# Designing a minibinder against a Burkholderia Fis family transcriptional regulator

A phenylalanine on one of the target's helices is the most distinctive feature of this site: a broad, flat, greasy ring in a groove with lysines and glutamates around it. The target is a Fis family transcriptional regulator from Burkholderia, and the sequence used may be only one domain of it. The binder is a small helical protein of 91 residues.

Structures and binding effects alike were computed by a model, and nothing here was measured.

Target: MKPRTKPTSHRSKKPLSKDMLLPLTAAVARKKALEHHLALASLQNGNGTPDALSKVFQTIYLAYFVHEATVGRHDLDQFRMAEAAVVDCAVAGKKTDIFEIPAAGRAAVEHILLMHDQQLATVPAHVIATAHARLAQFVANEKLSPIAGV

Starting design: MSRKESERDERRAFVAKLFINPKDVPKEEMEILGLDPKEFAELILLLMEANGVDDEEVEKEIEELLKKLEDGDEDTKEALVEFYAKIIKKN

Backbone model:
Amino acid sequence: MKPRTKPTSHRSKKPLSKDMLLPLTAAVARKKALEHHLALASLQNGNGTPDALSKVFQTIYLAYFVHEATVGRHDLDQFRMAEAAVVDCAVAGKKTDIFEIPAAGRAAVEHILLMHDQQLATVPAHVIATAHARLAQFVANEKLSPIAGV
Amino acid sequence: MSRKESERDERRAFVAKLFINPKDVPKEEMEILGLDPKEFAELILLLMEANGVDDEEVEKEIEELLKKLEDGDEDTKEALVEFYAKIIKKN
Repeated sequence: MKPRTKPTSHRSKKPLSKDMLLPLTAAVARKKALEHHLALASLQNGNGTPDALSKVFQTIYLAYFVHEATVGRHDLDQFRMAEAAVVDCAVAGKKTDIFEIPAAGRAAVEHILLMHDQQLATVPAHVIATAHARLAQFVANEKLSPIAGV
Repeated sequence: MSRKESERDERRAFVAKLFINPKDVPKEEMEILGLDPKEFAELILLLMEANGVDDEEVEKEIEELLKKLEDGDEDTKEALVEFYAKIIKKN
């Protein structure tokens, strides 16, 4: 109800929404893609850390939220497999301090990260922003995996 | 609906949350969207309005943070990130 004359909103004059109709710049998209691929690489070559795992967790959920917003709740098997692999990595890493993605799930995680590369390059920025808001809500408030209960 | 599936999904969420710092999410959002602190504060207000949150105290806190930015407080970016996390946690 924002565009009409309710004279209460002085702050909504900023044209923030115009920039969000465009995709992220190619430079930003490439930088973010590099970050999550380097994080995944470290979890496969024995140099894994909790921070790398955090980046991969976040990437899987962001990819899911963008996927849901653009395609709907279809083709979820790869998301579930990727989540399971990263959870297994986390559980084992808490016990052993060795953070390595199990071999059985690596293809699913790689697939989701490659999907996210395409999302970052092509979807409007507001879709990315909404995905981040959904991630924040999940982390702060929700008890069930957003990928669950398909 | 299987009880085992619900328990597994809850366990996965719990584990994921152990590895995601709530403050990292809004910080990443600000960076990826290229928002300065003022623009990020406006995004927060828009999200509150979209979620039906009409909280005069929250608006007042944001105004105070923006005043600190205008007075040259270079830590305002981190303050906005903490404020975002606080707002989200309140629902």

The phenylalanine is the target's F57. In the starting model, the binder's A16, F19 and I20 all rested against it. F19 reached deepest, also touching the target's P50, L53, A90, K94 and F99. Further along, the binder's V25, E29 and I32 lined up beside the target's H132, while its E28 paired with K32 and K55. Binder R12 formed a salt bridge with target E83. Each candidate below altered the best design available at that point, called the current lead.

## V15F and E28F

The first candidate carried two mutations. On binder helix 1, V15 nestled against the target's V87 and V91. On helix 2, E28 made salt bridges with K32 and K55, though it also sat near the like-charged E35.

If V15F and E28F were made together, the binder was predicted to bind the target worse, so the lead was unchanged. F15 kept both valines and added A90, and F28 lay against K32, K55 and H132. Contact was not obviously lost, then. The missing charge pairs at position 28 are one possible cost, but the two mutations were not separated.

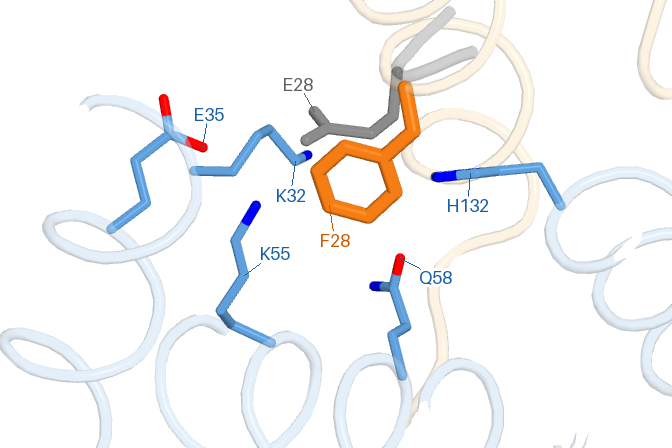
E28F, with the old side chain in gray, the new one in orange and the target's K32, E35, K55, Q58 and H132 in blue. Throughout, dashed lines are the polar contacts of just the one model drawn; a bond that most other predictions lack is treated as absent in the text.

## V25A and L33Y

Both of these residues sit on binder helix 2. V25 filled a space beside the target's H132, L135 and A136, and L33 touched M20 and A129.

Bottom line on V25A with L33Y: much poorer predicted binding, and the lead stood. The model could not place this candidate reliably on the target, so there are no new contacts to read. Alanine is smaller than valine and tyrosine bulkier than leucine, so either a lost contact or a clash could be to blame.

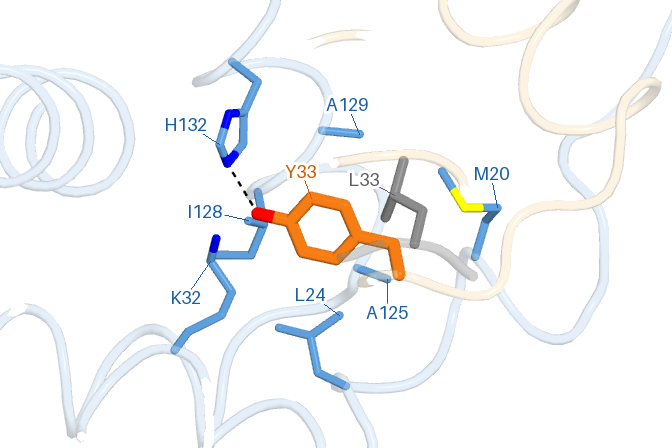
L33Y, shown with the target's M20, L24, K32, A125, I128, A129 and H132.

## A13F

A13, on binder helix 1, sat close against the target's F138 and L144. This mutation was made alone.

With A13F, the binder was expected to bind far less tightly, and the lead was kept. Again the model gave no dependable placement. The likely reason is size: a small side chain fitted closely there, and a phenylalanine ring probably had no room.

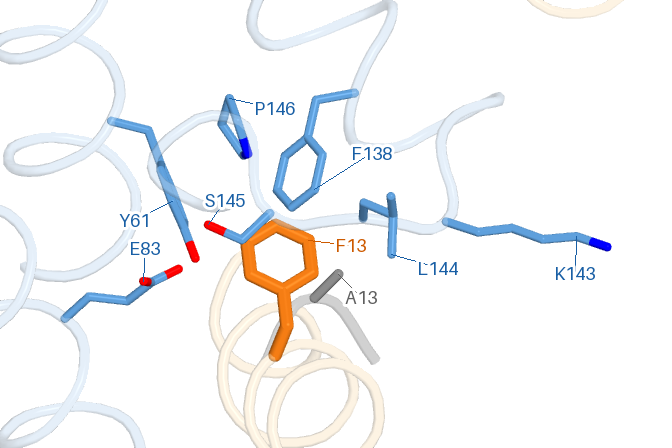
A13F laid onto the earlier design's pose, with the target's Y61, E83, F138, K143, L144, S145 and P146.

## F19T and I32W

F19 was the large aromatic residue reaching P50, L53, F57, A90, K94 and F99 on the target, and its backbone hydrogen-bonded to S54. I32, on helix 2, touched L24, K32 and H132. Both changed in this candidate.

If F19T and I32W were made, the binder was predicted to bind the target far worse, so neither was carried forward. T19 reached only L53 and F57, and the backbone hydrogen bond to S54 was gone. W32 kept K32 and H132 but lost L24. The shrunken side chain at 19 is a plausible main cause, since it left much nonpolar surface uncovered, but the tryptophan may have contributed.

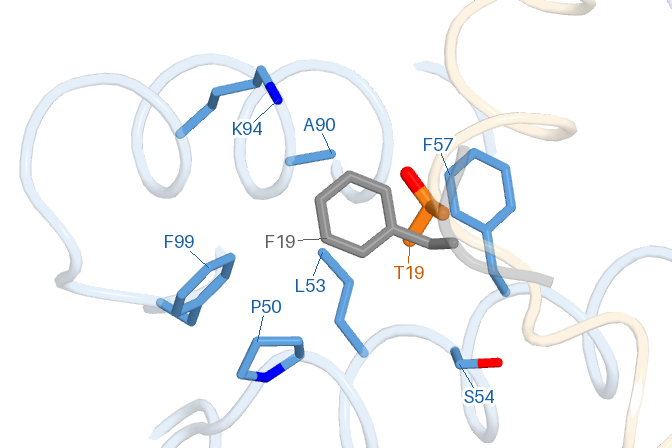
F19T, shown with the target's P50, L53, S54, F57, A90, K94 and F99.

## A16Q

A16 lay one helical turn from A13, tucked among three target aromatics: F57, Y61 and F138.

Bottom line on A16Q: much poorer predicted binding, with the lead unchanged. The model found no reliable placement. Glutamine is both larger and more polar than alanine, and either property would probably sit badly among those rings.

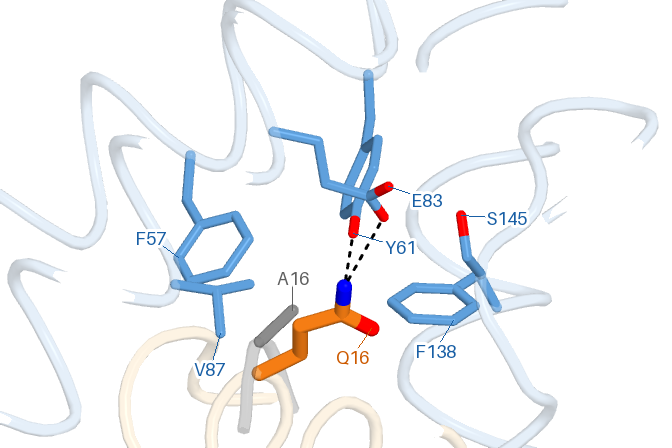
A16Q, shown with the target's F57, Y61, E83, V87, F138 and S145.

## E10D

E10, near the start of helix 1, made only marginal contact with the target's K143 and L144. The mutation shortened the side chain and kept its negative charge.

With E10D, the binder was expected to bind about as tightly, which gave no reason to replace the lead. D10 had the same marginal contacts. Preserving the charge at a lightly used position probably explains the small effect.

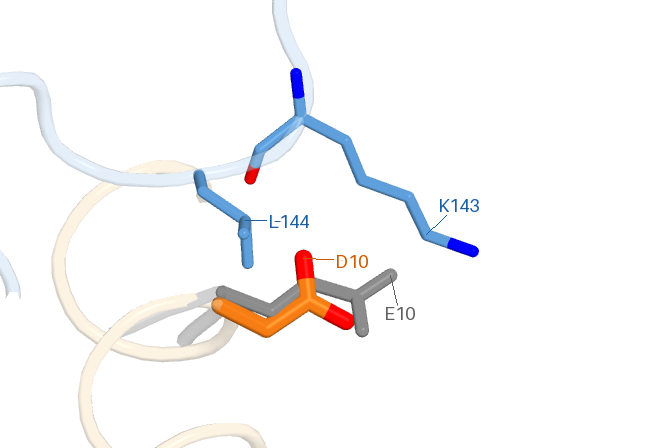
E10D, shown with the target's K143 and L144.

## E28L and I32V

This candidate returned to two helix 2 positions. E28 still held its salt bridges to K32 and K55, and I32 still touched L24, K32 and H132.

If E28L and I32V were made, the binder was predicted to bind the target about equally well, and the lead stayed in place. L28 gave up the charge pairs but lay against K32 and H132, while V32 kept all of its predecessor's contacts. Nonpolar contact may have made up for the lost charge, although a pair of mutations can hide opposing effects.

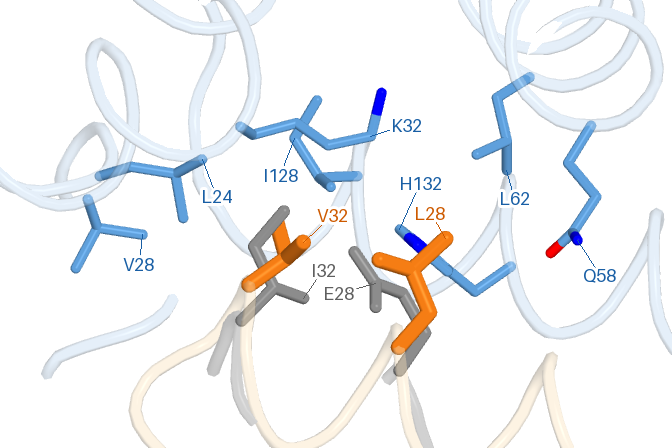
I32V and E28L, shown with the target's L24, V28, K32, Q58, L62, I128 and H132.

## E28I

Here position 28 was changed alone, from the same salt-bridged glutamate to isoleucine.

Bottom line on E28I: much poorer predicted binding, and E28 was retained. I28 made only faint contact with Q58 and H132, and none with K32. Losing the charge cannot be the whole story, because the candidate with L28 held level. The difference may be that leucine still covered K32 and isoleucine, which branches close to the backbone, did not.

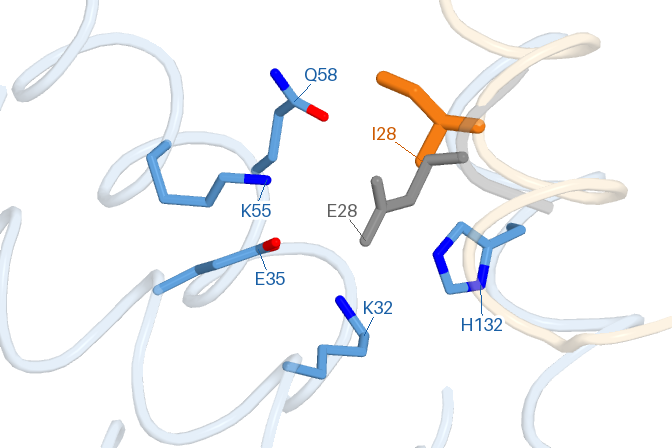
E28I, shown with the target's K32, E35, K55, Q58 and H132.

## E29L

Next door on helix 2, E29 rested against the target's H132 with no positively charged partner recorded. This mutation replaced the charge with a nonpolar side chain.

With E29L, the binder was expected to bind more tightly, and this candidate became the current lead. L29 touched A129 as well as H132. A few neighboring contacts dropped out, including those of L33 with A129 and I32 with L24. The likely gain is that a nonpolar side chain suits this surface better than an unpaired charge.

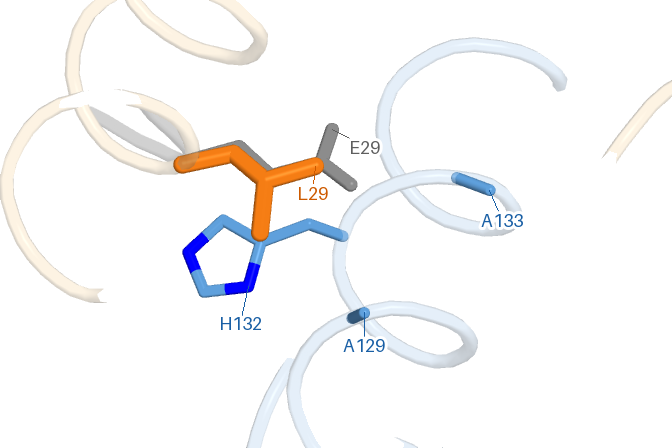
E29L, shown with the target's A129, H132 and A133.

## I20V and N91M

Two distant positions changed, now on top of L29. I20, in the loop after helix 1, touched the target's F57, Q58 and V139. N91, the binder's last residue, was only marginally in contact with Q137 and N141.

If I20V and N91M were made, the binder was predicted to bind the target better, and both were carried forward. V20 kept Q58 and V139 but let go of F57, while M91 settled against Q137. Elsewhere, the unmutated E31 gained salt bridges with K31 and K32. The added contact at M91 and the new charge pairs both fit the gain, but nothing shows which mutation earned it.

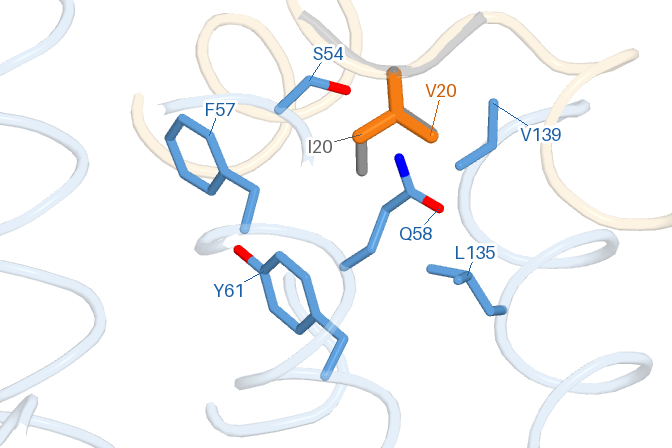
I20V, shown with the target's S54, F57, Q58, Y61, L135 and V139.

## M1S

M1, at the binder's flexible start, touched the target's G149.

Bottom line on M1S: predicted binding essentially unaffected, so the lead did not change. S1 had no lasting contact with the target. The methionine's contact with a single glycine was probably worth little.

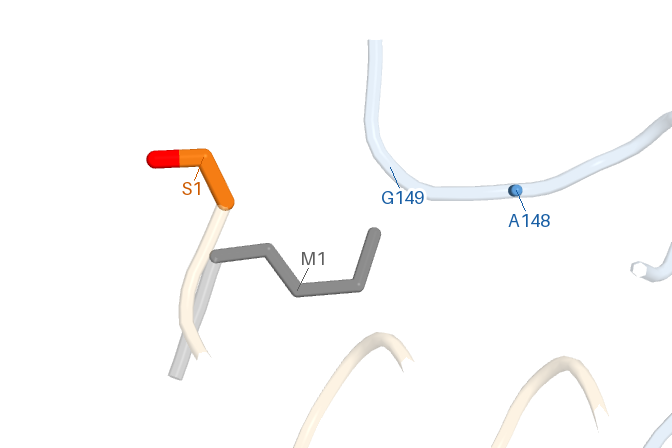
M1S, shown with the target's A148 and G149.

## L18E

L18, on helix 1, had no steady contact with the target. The mutation placed a negative charge there.

With L18E, the binder was expected to bind just about as tightly, and L18 stayed. E18 did form a salt bridge with the target's K94, yet no clear gain followed. Charged groups must shed water to pair, and that cost may have canceled the benefit.

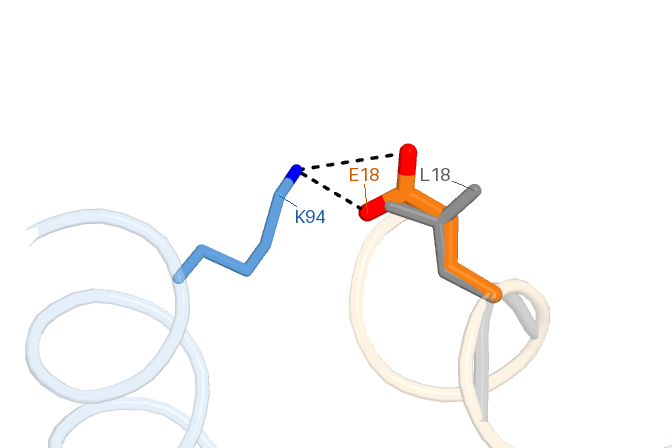
L18E, shown with the target's K94.

## V15M and M91S

V15 again lay against the target's V87 and V91, and M91 against Q137. Both were replaced.

If V15M and M91S were made, the binder was predicted to bind the target worse, so V15 and M91 remained. M15 kept both valines and added A90, but S91 touched nothing steadily. The lost contact at 91 is a reasonable suspect, though the larger residue at 15 cannot be cleared.

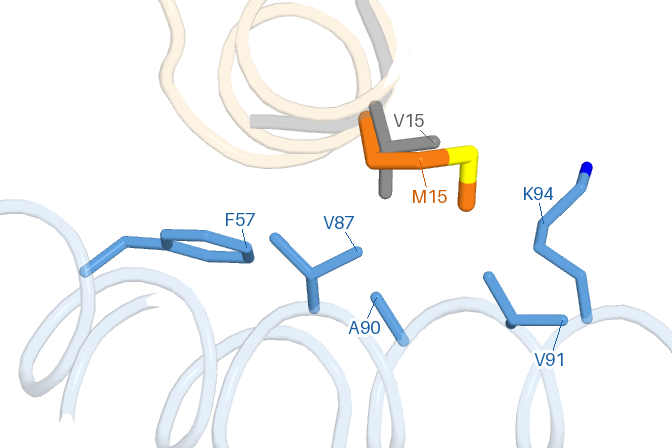
V15M, shown with the target's F57, V87, A90, V91 and K94.

## L29V and K89E

L29, carried forward earlier, touched A129 and H132. K89, on helix 5, lay against A140.

Bottom line on L29V with K89E: poorer predicted binding, and the lead held. V29 kept H132 but lost A129, and E89 had only slight contact with A140 and N141. The shorter valine probably covered less of the target, but the charge reversal at 89 may also have mattered.

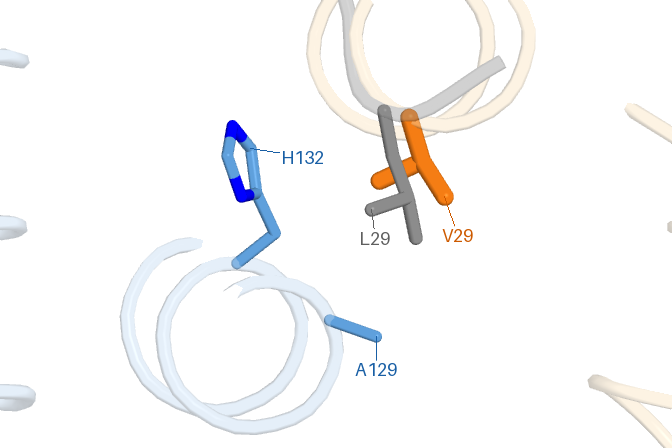
L29V, shown with the target's A129 and H132.

## L43Y

L43, on helix 3, had only light contact with the target's L16, M20 and A129. The mutation swapped it for a larger aromatic residue.

With L43Y, the binder was expected to bind more tightly, and this candidate became the current lead. Y43 lay firmly against M20 and A129, while L33 gave up its own contact with M20. The likely reason is that the larger ring covered more nonpolar surface.

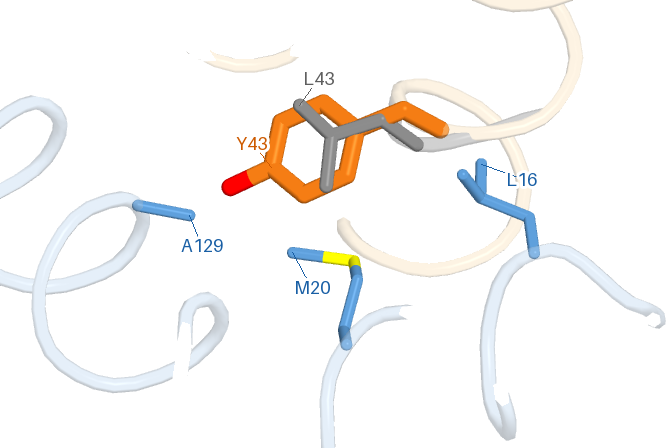
L43Y, shown with the target's L16, M20 and A129.

## The final design

The overall best was the last lead, which combined I20V, E29L, L43Y and N91M. It was predicted to bind far better than the starting design.

Final design: MSRKESERDERRAFVAKLFVNPKDVPKELMEILGLDPKEFAEYILLLMEANGVDDEEVEKEIEELLKKLEDGDEDTKEALVEFYAKIIKKM

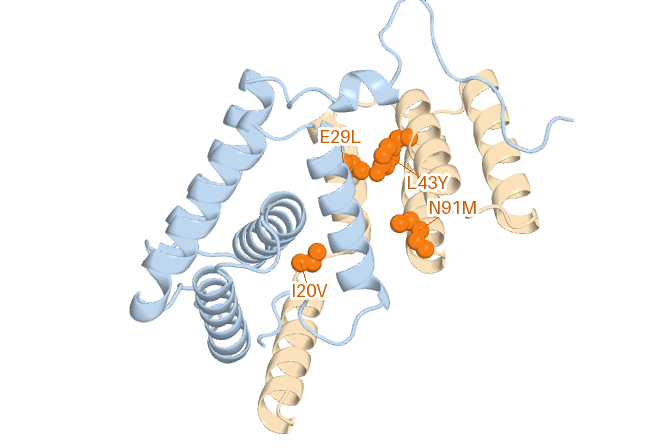
The whole final complex, with the target in pale blue, the binder in pale orange and the side chains that differ from the start as orange spheres.

## What this target wants from a binder

The predictions favor a helix 1 that keeps small residues where the target's aromatics crowd in. A13 and A16 met F138, with F57 and Y61 also around A16, and the one larger replacement tried at each was strongly disfavored. F19 should probably stay large and aromatic to fill the pocket around F57 and F99, although its only test came paired with I32W. Valine is the safer choice at 15: both larger residues tried there did worse, each with a companion mutation.

On helix 2, position 29 favors leucine against A129 and H132. Glutamate did worse there, and so did valine, though valine came with K89E. At 28, glutamate suits K32 and K55. Leucine was tolerated alongside I32V, but isoleucine alone was strongly disfavored. V25 and L33 are best left alone, since changing them together was costly.

Tyrosine at 43 is favored for covering M20 and A129. Valine at 20 and methionine at 91 are favored as a pair, with their separate worth unknown. Positions 1, 10 and 18 offered little either way in the changes tried.

The main things to avoid are bulk where alanine fits closely, unpaired charge against nonpolar surface, and side chains too short to reach their neighbors. A new contact or salt bridge is no guarantee of a predicted gain, as L18E showed.